# Reading a nanobody interface on a Gordonia dioxygenase subunit B domain protein

The target is the extradiol ring-cleavage dioxygenase class III enzyme subunit B domain-containing protein from Gordonia.

Target sequence: MLAQIAVIPSAPLLVPELAGPAATDTEPVRAAVLAAGNRLAQASGQWIAVGVGTGDHCAVSGDFGAYGVPVPIRLPHPSESTAPPPLSMLLAGWLAGQSRPQPSSVSPVIVDPETTPAAAGALGADLAAITASAEQNIGLLVVADGATALSPAAPGGGERASAWALQRRIDAAVAAVDPDGLSRLPVDECATEGVETRAAWQVLAGVLSSLPPMTSRVGYAAAPFGVGYTVATLQPVGTP

Starting nanobody, numbered sequentially along the chain as shown: EVQLVESGGGLVQAGGSLRLSCVASGINANLDFAAWYRQPPGNERDWVATILFDIPVYADSVKGRFTVSRDNAKNTLYLQMNSLEPEDTATYYCWDRFRNIWGQGTLVTVSS

Predicted starting complex, target first:
Amino acid sequence: MLAQIAVIPSAPLLVPELAGPAATDTEPVRAAVLAAGNRLAQASGQWIAVGVGTGDHCAVSGDFGAYGVPVPIRLPHPSESTAPPPLSMLLAGWLAGQSRPQPSSVSPVIVDPETTPAAAGALGADLAAITASAEQNIGLLVVADGATALSPAAPGGGERASAWALQRRIDAAVAAVDPDGLSRLPVDECATEGVETRAAWQVLAGVLSSLPPMTSRVGYAAAPFGVGYTVATLQPVGTP
Amino acid sequence: EVQLVESGGGLVQAGGSLRLSCVASGINANLDFAAWYRQPPGNERDWVATILFDIPVYADSVKGRFTVSRDNAKNTLYLQMNSLEPEDTATYYCWDRFRNIWGQGTLVTVSS
């Protein structure tokens, strides 16, 4: 069965080595992410990770060298690919390595950023149908960011009310377990407000709309660096 | 660029067994999310089994008789078919869900 969902940001600053010693406010979002990873690991040793990226396969290992420090990660899954993991899968591998117990598999589902809402929803529905029918417990990790321009220091003229409006829609949908709220995120508005992981949100929408009722626990929802970061766990009703 | 080729079909008596293969060729030809479908003569394609990484799911009509599996080193998807019945007579197709590509099919005929 699909026993646990976790939602984390697609942000390199989650990795302590990449945040630098002067980073402010990375500790609260990192703590929430690590707690979500541990909850996912307690529910299942078999993870499916969903995130935006180019390509449809990746290697079972990689590192964060492109982001400044070659922090190694493992992404244990049946693959012969040599393609470097995209950022979303590097973060999935990093979180898996930080989680206790460590999952024995983390299977990457890489979603093209230009995937349509309907195609993303269909992929989510297919993932839900298969994982719900599995005899073993499966964990789903969704790696996704919110809107940009959420602080006065944000590039391109700083904070925008339209960016906050979009961020509040994302956070409300996650908190309420509202798949329609995620599936209806407009492609052009997401592009304008910097929700580059829109397709991953819409895969999550397809998953949620295809499952029995779930509850949401929001561990973090803020924009300390001008980007909306949401950390949540979603689980079947009646899960402790 | 990725192409799927099914094989292993043939004529078999009821109660017999066959193993179908689907070989994927091309760069990065992994079959991470793939399925078997079958088309009985004069009918539509019916879903048989799906595999998502290591997670198999089966149609009710084949549960306990058919097993889907993968060999990533050979880029091959298998369908082991046991206790075959005449109703299993069909052309069997391999489908790659991620790439949305189909093989040409392999014919299975189960005689009484």

Every structure and every effect on binding described here is computed; none has been measured.

## CDR3 charges and the middle of CDR2

Should R97V, a replacement in the binder's CDR3, be considered a gain-of-binding variant? No, it is predicted to lose binding, and by a wide margin. In the starting design, R97 forms a salt bridge with target D126. Valine carries no charge and cannot form one, which probably accounts for part of the drop. The model finds no dependable placement for the variant, so its new contacts cannot be read. The starting design remains the current lead.

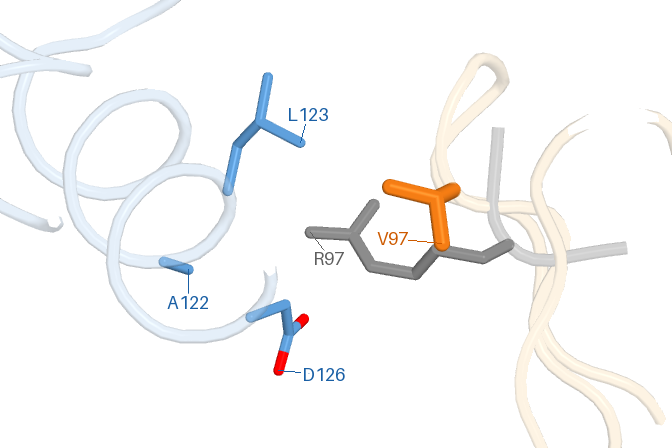
Close-up of R97V, with the old side chain in gray, the new one in orange and target residues A122, L123 and D126 in blue. Only one of the repeated predictions is pictured each time, with dashes for its possible hydrogen bonds; the description keeps to bonds found in a majority of the models.

With L52M/F98Y, one replacement in CDR2 and one in CDR3, is binding to the target tightened or loosened? Loosened, by the look of the prediction, and severely. L52 packs against target I48, L127 and I130, while F98 rests on target V109. Methionine is still nonpolar, whereas tyrosine brings a polar hydroxyl towards a nonpolar neighbor, which may be unwelcome. The variant has no reliable modelled pose, and the pair cannot be split, so neither replacement can be singled out. The current lead is unchanged.

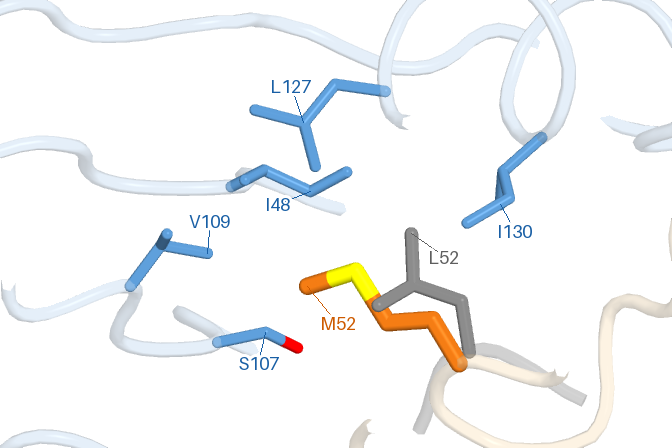
Close-up of L52M, with target residues I48, S107, V109, L127 and I130.

We would like to know, if possible, whether the R99K variant, altered in CDR3, should be considered a downgrade from the current lead. No, an upgrade, according to the prediction. R99 makes a salt bridge with target D56 and also hydrogen-bonds to and packs on target H57. K99 keeps the salt bridge but gives up H57. Around it, the binder's D32 also lets go of H57, while N28 now packs there and D54 reaches target P78. Lysine retains the positive charge that suits D56, but the contacts do not clearly show why the variant improves. K99 is carried forward.

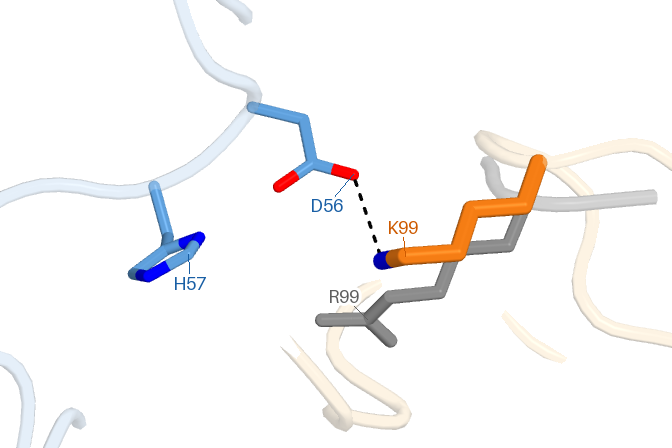
Close-up of R99K, with target residues D56 and H57.

Suppose F53L were present in CDR2. Would this binder become a poorer binder of the target? Yes, a much poorer one, as predicted. F53 packs on target H77, P78, S107 and P108. Leucine is nonpolar too, but it lacks the aromatic ring, and an aromatic side chain is probably the better partner for a surface of histidine and prolines. No trustworthy pose emerges for the variant, so its contacts stay unknown. F53 stays in the current lead.

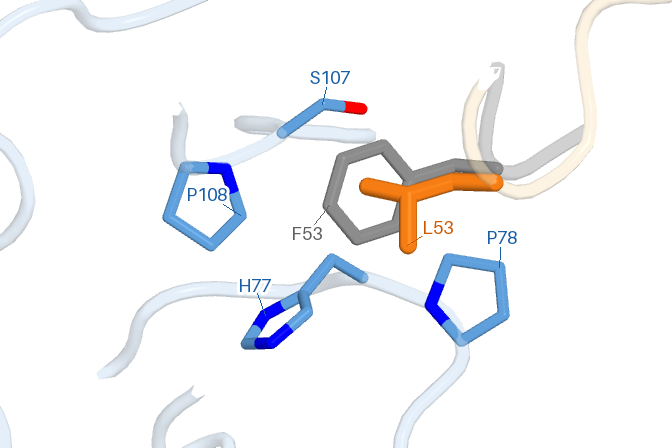
Close-up of F53L, with target residues H77, P78, S107 and P108.

## CDR1 and CDR2 along the target's helix

Should N30R/F33Y, two replacements in CDR1, be considered a gain-of-binding variant? No, it is expected to lose binding. N30 only grazes target D56 and H57, whereas R30 packs on H57. Y33 touches the same target residues as F33 did, L123 and I130. Meanwhile the binder's N28 loses its packing on H57. The hydroxyl of tyrosine may sit poorly beside nonpolar L123 and I130, but with two replacements made together, the loss cannot be assigned to either. The current lead stands.

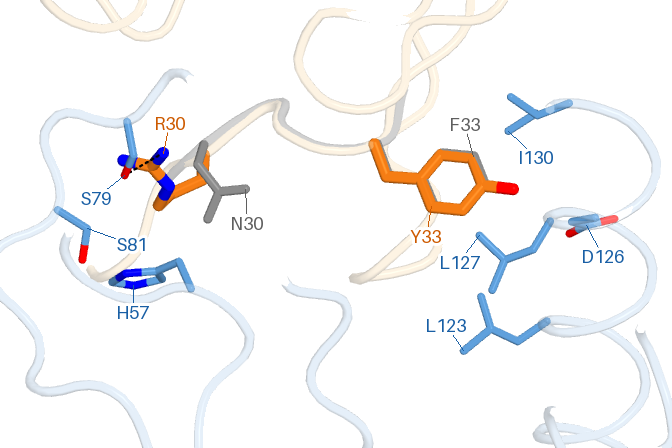
Close-up of N30R/F33Y, with target residues H57, S79, S81, L123, D126, L127 and I130.

With V57Y, at the far end of CDR2, is binding to the target tightened or loosened? Loosened, by the look of the model. V57 packs on target I130 and S133. Y57 holds I130 but exchanges S133 for A134 and I138, and the binder's W47 comes in against I130 and S133. In return, L52 leaves I130 for S107, and N28 leaves H57. The larger side chain probably disturbs neighbors that were already well placed. V57 is kept.

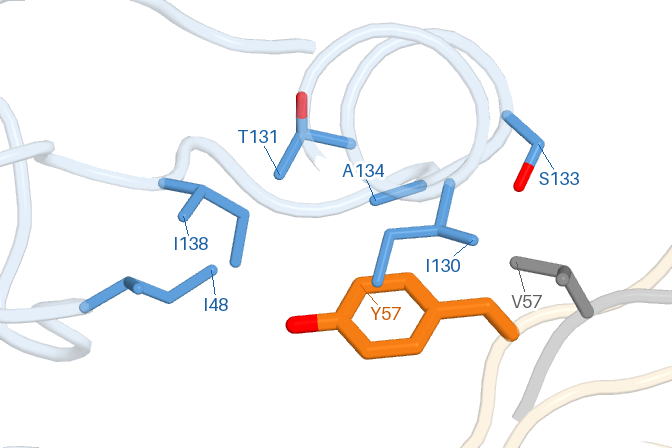
Close-up of V57Y, with target residues I48, I130, T131, S133, A134 and I138.

We would like to know, if possible, whether L52Y, in the middle of CDR2, should be considered a downgrade from the current lead. Yes, a downgrade, and a large one in the prediction. Yet the contact count misleads here. L52 packs on target I48 and I130; Y52 keeps both, adds S107 and V109, and hydrogen-bonds to the backbone of S107 and P108. Nearby, I55 gains A134, the backbone of P56 hydrogen-bonds to S133, and D54 loses P78. These contacts do not explain the fall, though a bulkier, more polar side chain may simply be a poor fit among nonpolar residues. L52 remains.

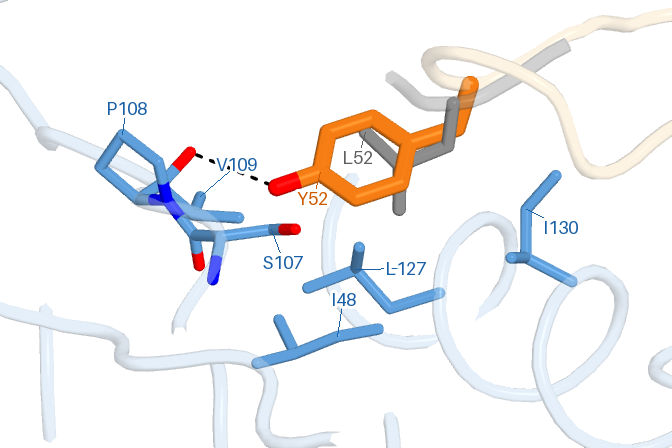
Close-up of L52Y, with target residues I48, S107, P108, V109, L127 and I130.

Suppose I55T were present, also in CDR2. Would this binder become a poorer binder of the target? Yes, a far poorer one by prediction. I55 packs on target Q46 and I130. Threonine is smaller and carries a hydroxyl, so it offers less nonpolar surface, a likely handicap here. The model settles on no convincing pose, leaving the new contacts unreadable. I55 stays.

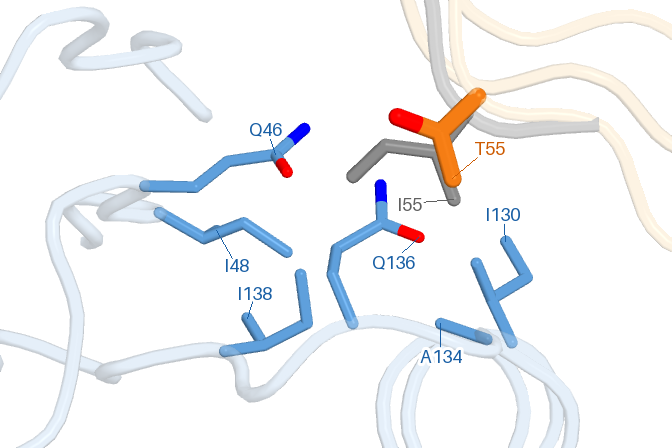
Close-up of I55T laid onto the earlier design's pose, with target residues Q46, I48, I130, A134, Q136 and I138.

## Aromatic positions in all three loops

Should F33K/F98H, a replacement in CDR1 joined to one in CDR3, be considered a gain-of-binding variant? No, it is predicted to lose binding heavily. F33 packs on target L123 and I130, and F98 on V109, all nonpolar. Lysine puts a charge, and histidine a more polar ring, where nonpolar side chains had been, which is probably unfavorable. The pose is not dependable and the two effects cannot be separated. The current lead does not change.

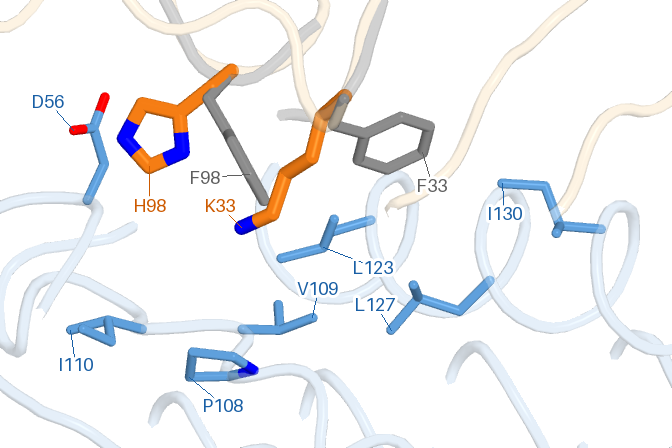
Close-up of F33K/F98H laid onto the earlier design's pose, with target residues D56, P108, V109, I110, L123, L127 and I130.

With F53Y, in CDR2, is binding to the target tightened or loosened? Tightened, by the look of the prediction. Y53 keeps all the packing of F53, on target H77, P78, S107 and P108, and adds a hydrogen bond to the backbone of P108. Elsewhere, D32 hydrogen-bonds to and packs on H57, the backbone of N30 also hydrogen-bonds to H57, and N28 leaves it. The likely benefit is that tyrosine keeps the aromatic ring and supplies a polar group that finds a partner. Y53 joins the current lead.

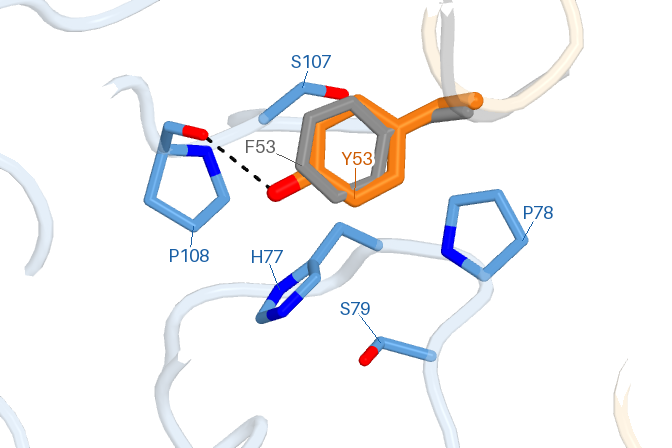
Close-up of F53Y, with target residues H77, P78, S79, S107 and P108.

We would like to know, if possible, whether D32Y/F33W, two adjacent replacements in CDR1, should be considered a downgrade from the current lead. No, an upgrade, as modelled. D32 hydrogen-bonds to target H57 and S79 and packs on H57. Y32 packs on both, keeps the bond to S79 and adds one to the backbone of E80. W33 holds the contacts of F33 with L123, L127 and I130 and also packs on D126. Among the neighbors, D54 gains a hydrogen bond to Q46, and I55 trades I130 for Q46 and I48; the hydrogen bonds from the N30 backbone to H57 and from R70 to the backbone of P78 disappear. Larger aromatic surface is a plausible reason for the gain, though the two replacements cannot be credited separately. Both are carried forward.

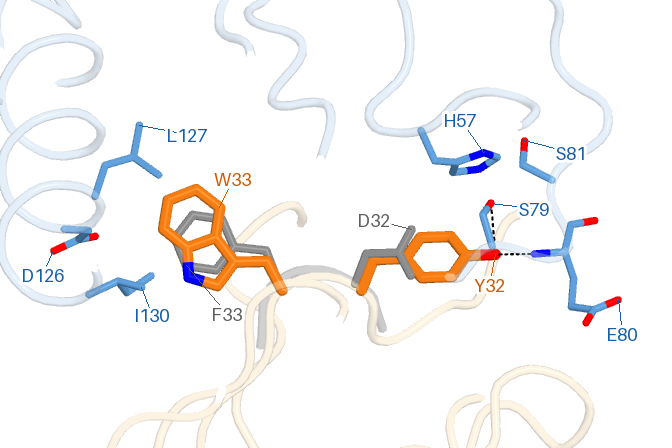
Close-up of D32Y/F33W, with target residues H57, S79, E80, S81, D126, L127 and I130.

Suppose F98L were present in CDR3. Would this binder become a poorer binder of the target? Yes, a poorer one, the model suggests. F98 now packs on target D56, whereas L98 makes only slight contact with D56 and L123. Y32 shifts as well: it loses S79 and the backbone of E80, and instead packs on D56 and hydrogen-bonds to its backbone. N28 returns to H57. Leucine's smaller, non-aromatic side chain probably fills this spot less well. F98 is retained.

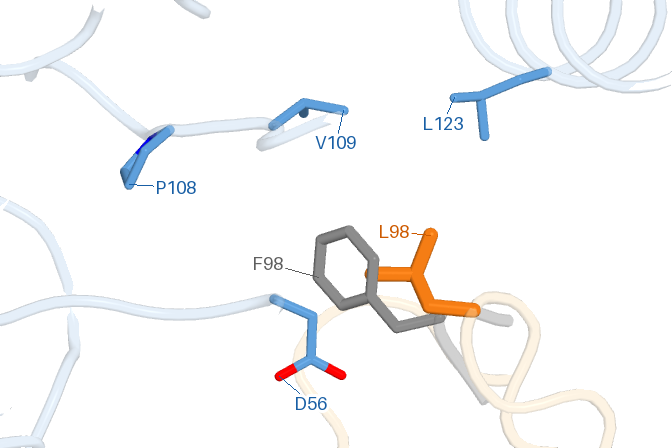
Close-up of F98L, with target residues D56, P108, V109 and L123.

## The tip of CDR2 and the base of CDR3

Should D54G, in CDR2, be considered a gain-of-binding variant? No, binding is predicted to be neutral. D54 hydrogen-bonds to target Q46 and S105 and packs on P78. Glycine, with no side chain to offer, just brushes P78, and I55 loses its packing on Q46. That so much contact can go at so little cost suggests these polar interactions add little on balance. The current lead keeps D54.

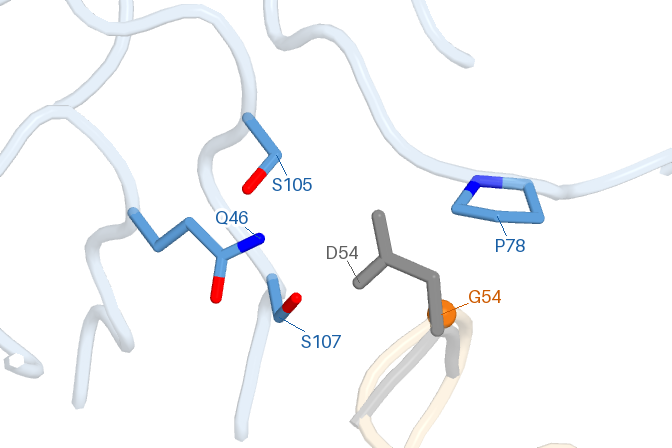
Close-up of D54G, with target residues Q46, P78, S105 and S107.

With R97K, in CDR3, is binding to the target tightened or loosened? Loosened, by the look of the prediction, and greatly. K97 still forms the salt bridge with target D126 that R97 made. Around it, L52 loses I48, D54 loses its hydrogen bond to Q46, and I55 exchanges Q46 for I130. Positive charge alone therefore seems insufficient at this position; arginine's larger charged group may matter too. R97 stays.

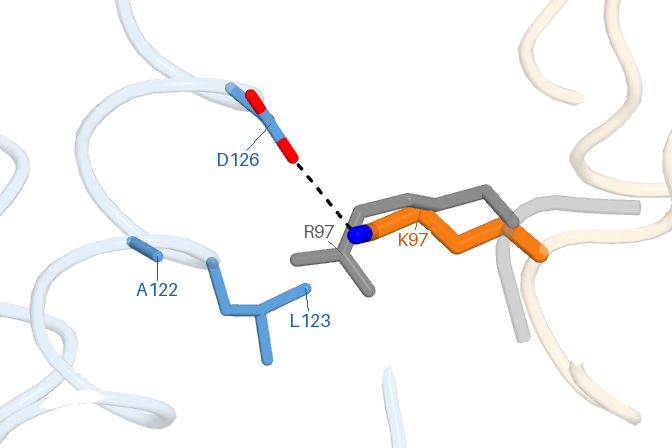
Close-up of R97K, with target residues A122, L123 and D126.

We would like to know, if possible, whether P56K, in CDR2, should be considered a downgrade from the current lead. No, an upgrade in the prediction. Neither P56 nor K56 makes a lasting contact with the target, and no neighboring contact changes to account for the gain. The contacts leave this result unexplained. K56 is carried forward.

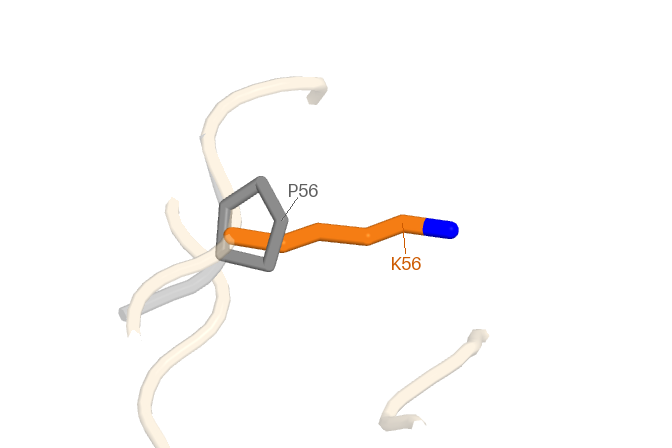
Close-up of P56K, where no target residue is close enough to be drawn.

Suppose I55S were present, again in CDR2. Would this binder become a poorer binder of the target? Yes, a far poorer one, by computation. I55 packs on target Q46, I48 and I138, and S55 holds on to none of them. L52 also loses I48, D54 its hydrogen bond to Q46, and Y32 its hydrogen bond to the backbone of S81. N30 gains a hydrogen bond to D56, but the binder's D96 now lies near that same acidic residue, an unfavorable pairing of like charges. Serine is small and polar, a likely mismatch for a spot that wants nonpolar bulk. I55 stays.

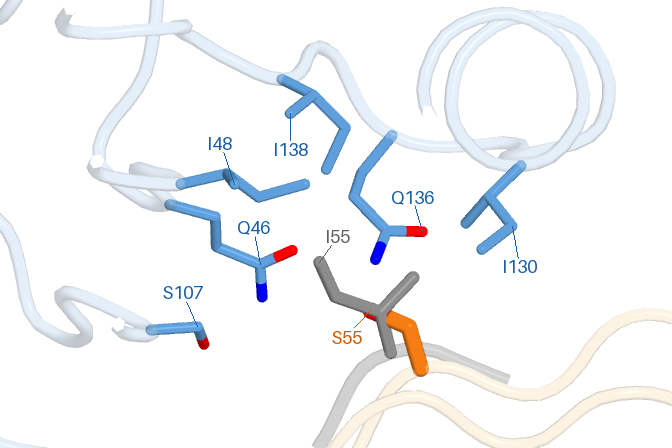
Close-up of I55S, with target residues Q46, I48, S107, I130, Q136 and I138.

The best design overall is therefore the start with D32Y/F33W/F53Y/P56K/R99K, and it is predicted to bind far better than the start.

Final sequence: EVQLVESGGGLVQAGGSLRLSCVASGINANLYWAAWYRQPPGNERDWVATILYDIKVYADSVKGRFTVSRDNAKNTLYLQMNSLEPEDTATYYCWDRFKNIWGQGTLVTVSS

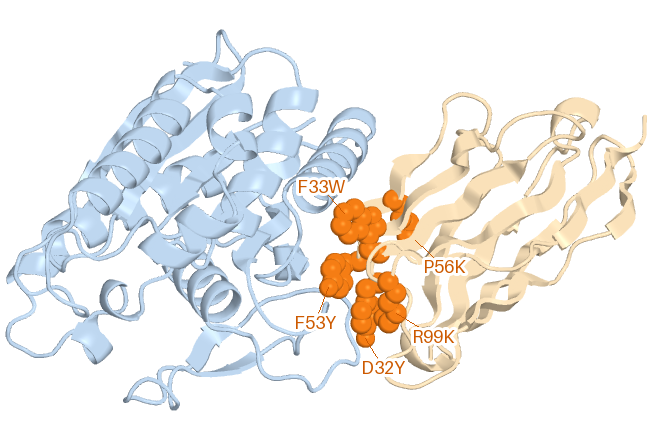
The whole final complex, with the target in pale blue, the binder in pale orange and the side chains that differ from the start as orange spheres.

## What this target wants from a binder

The predictions favor a nonpolar core in CDR2. Position 55 wants isoleucine's bulk against Q46, I48 and I138, since both threonine and serine cost heavily. Position 52 favors leucine: tyrosine fails there despite extra contacts, and methionine was tried only alongside another replacement. At position 57, valine is preferred to the larger tyrosine.

Around this core, aromatic side chains do well. Position 53 wants a ring against H77, P78 and P108, ideally tyrosine's, while leucine is to be avoided. Tyrosine at 32 and tryptophan at 33 look favorable, though they were tested only together. Position 98 prefers phenylalanine to leucine; tyrosine and histidine also appeared there only in losing pairs.

Two acidic target residues call for positive charge, each in its own way. D126 is best met by arginine at 97, because lysine keeps the salt bridge and still loses badly. D56 is better met by lysine than by arginine at 99.

Position 54 tolerates glycine, so its hydrogen bonds seem dispensable. Lysine at 56 is favored for reasons the contacts do not reveal. Above all, the predictions warn against trimming or adding polarity to the nonpolar core, and against judging a replacement by its number of contacts alone.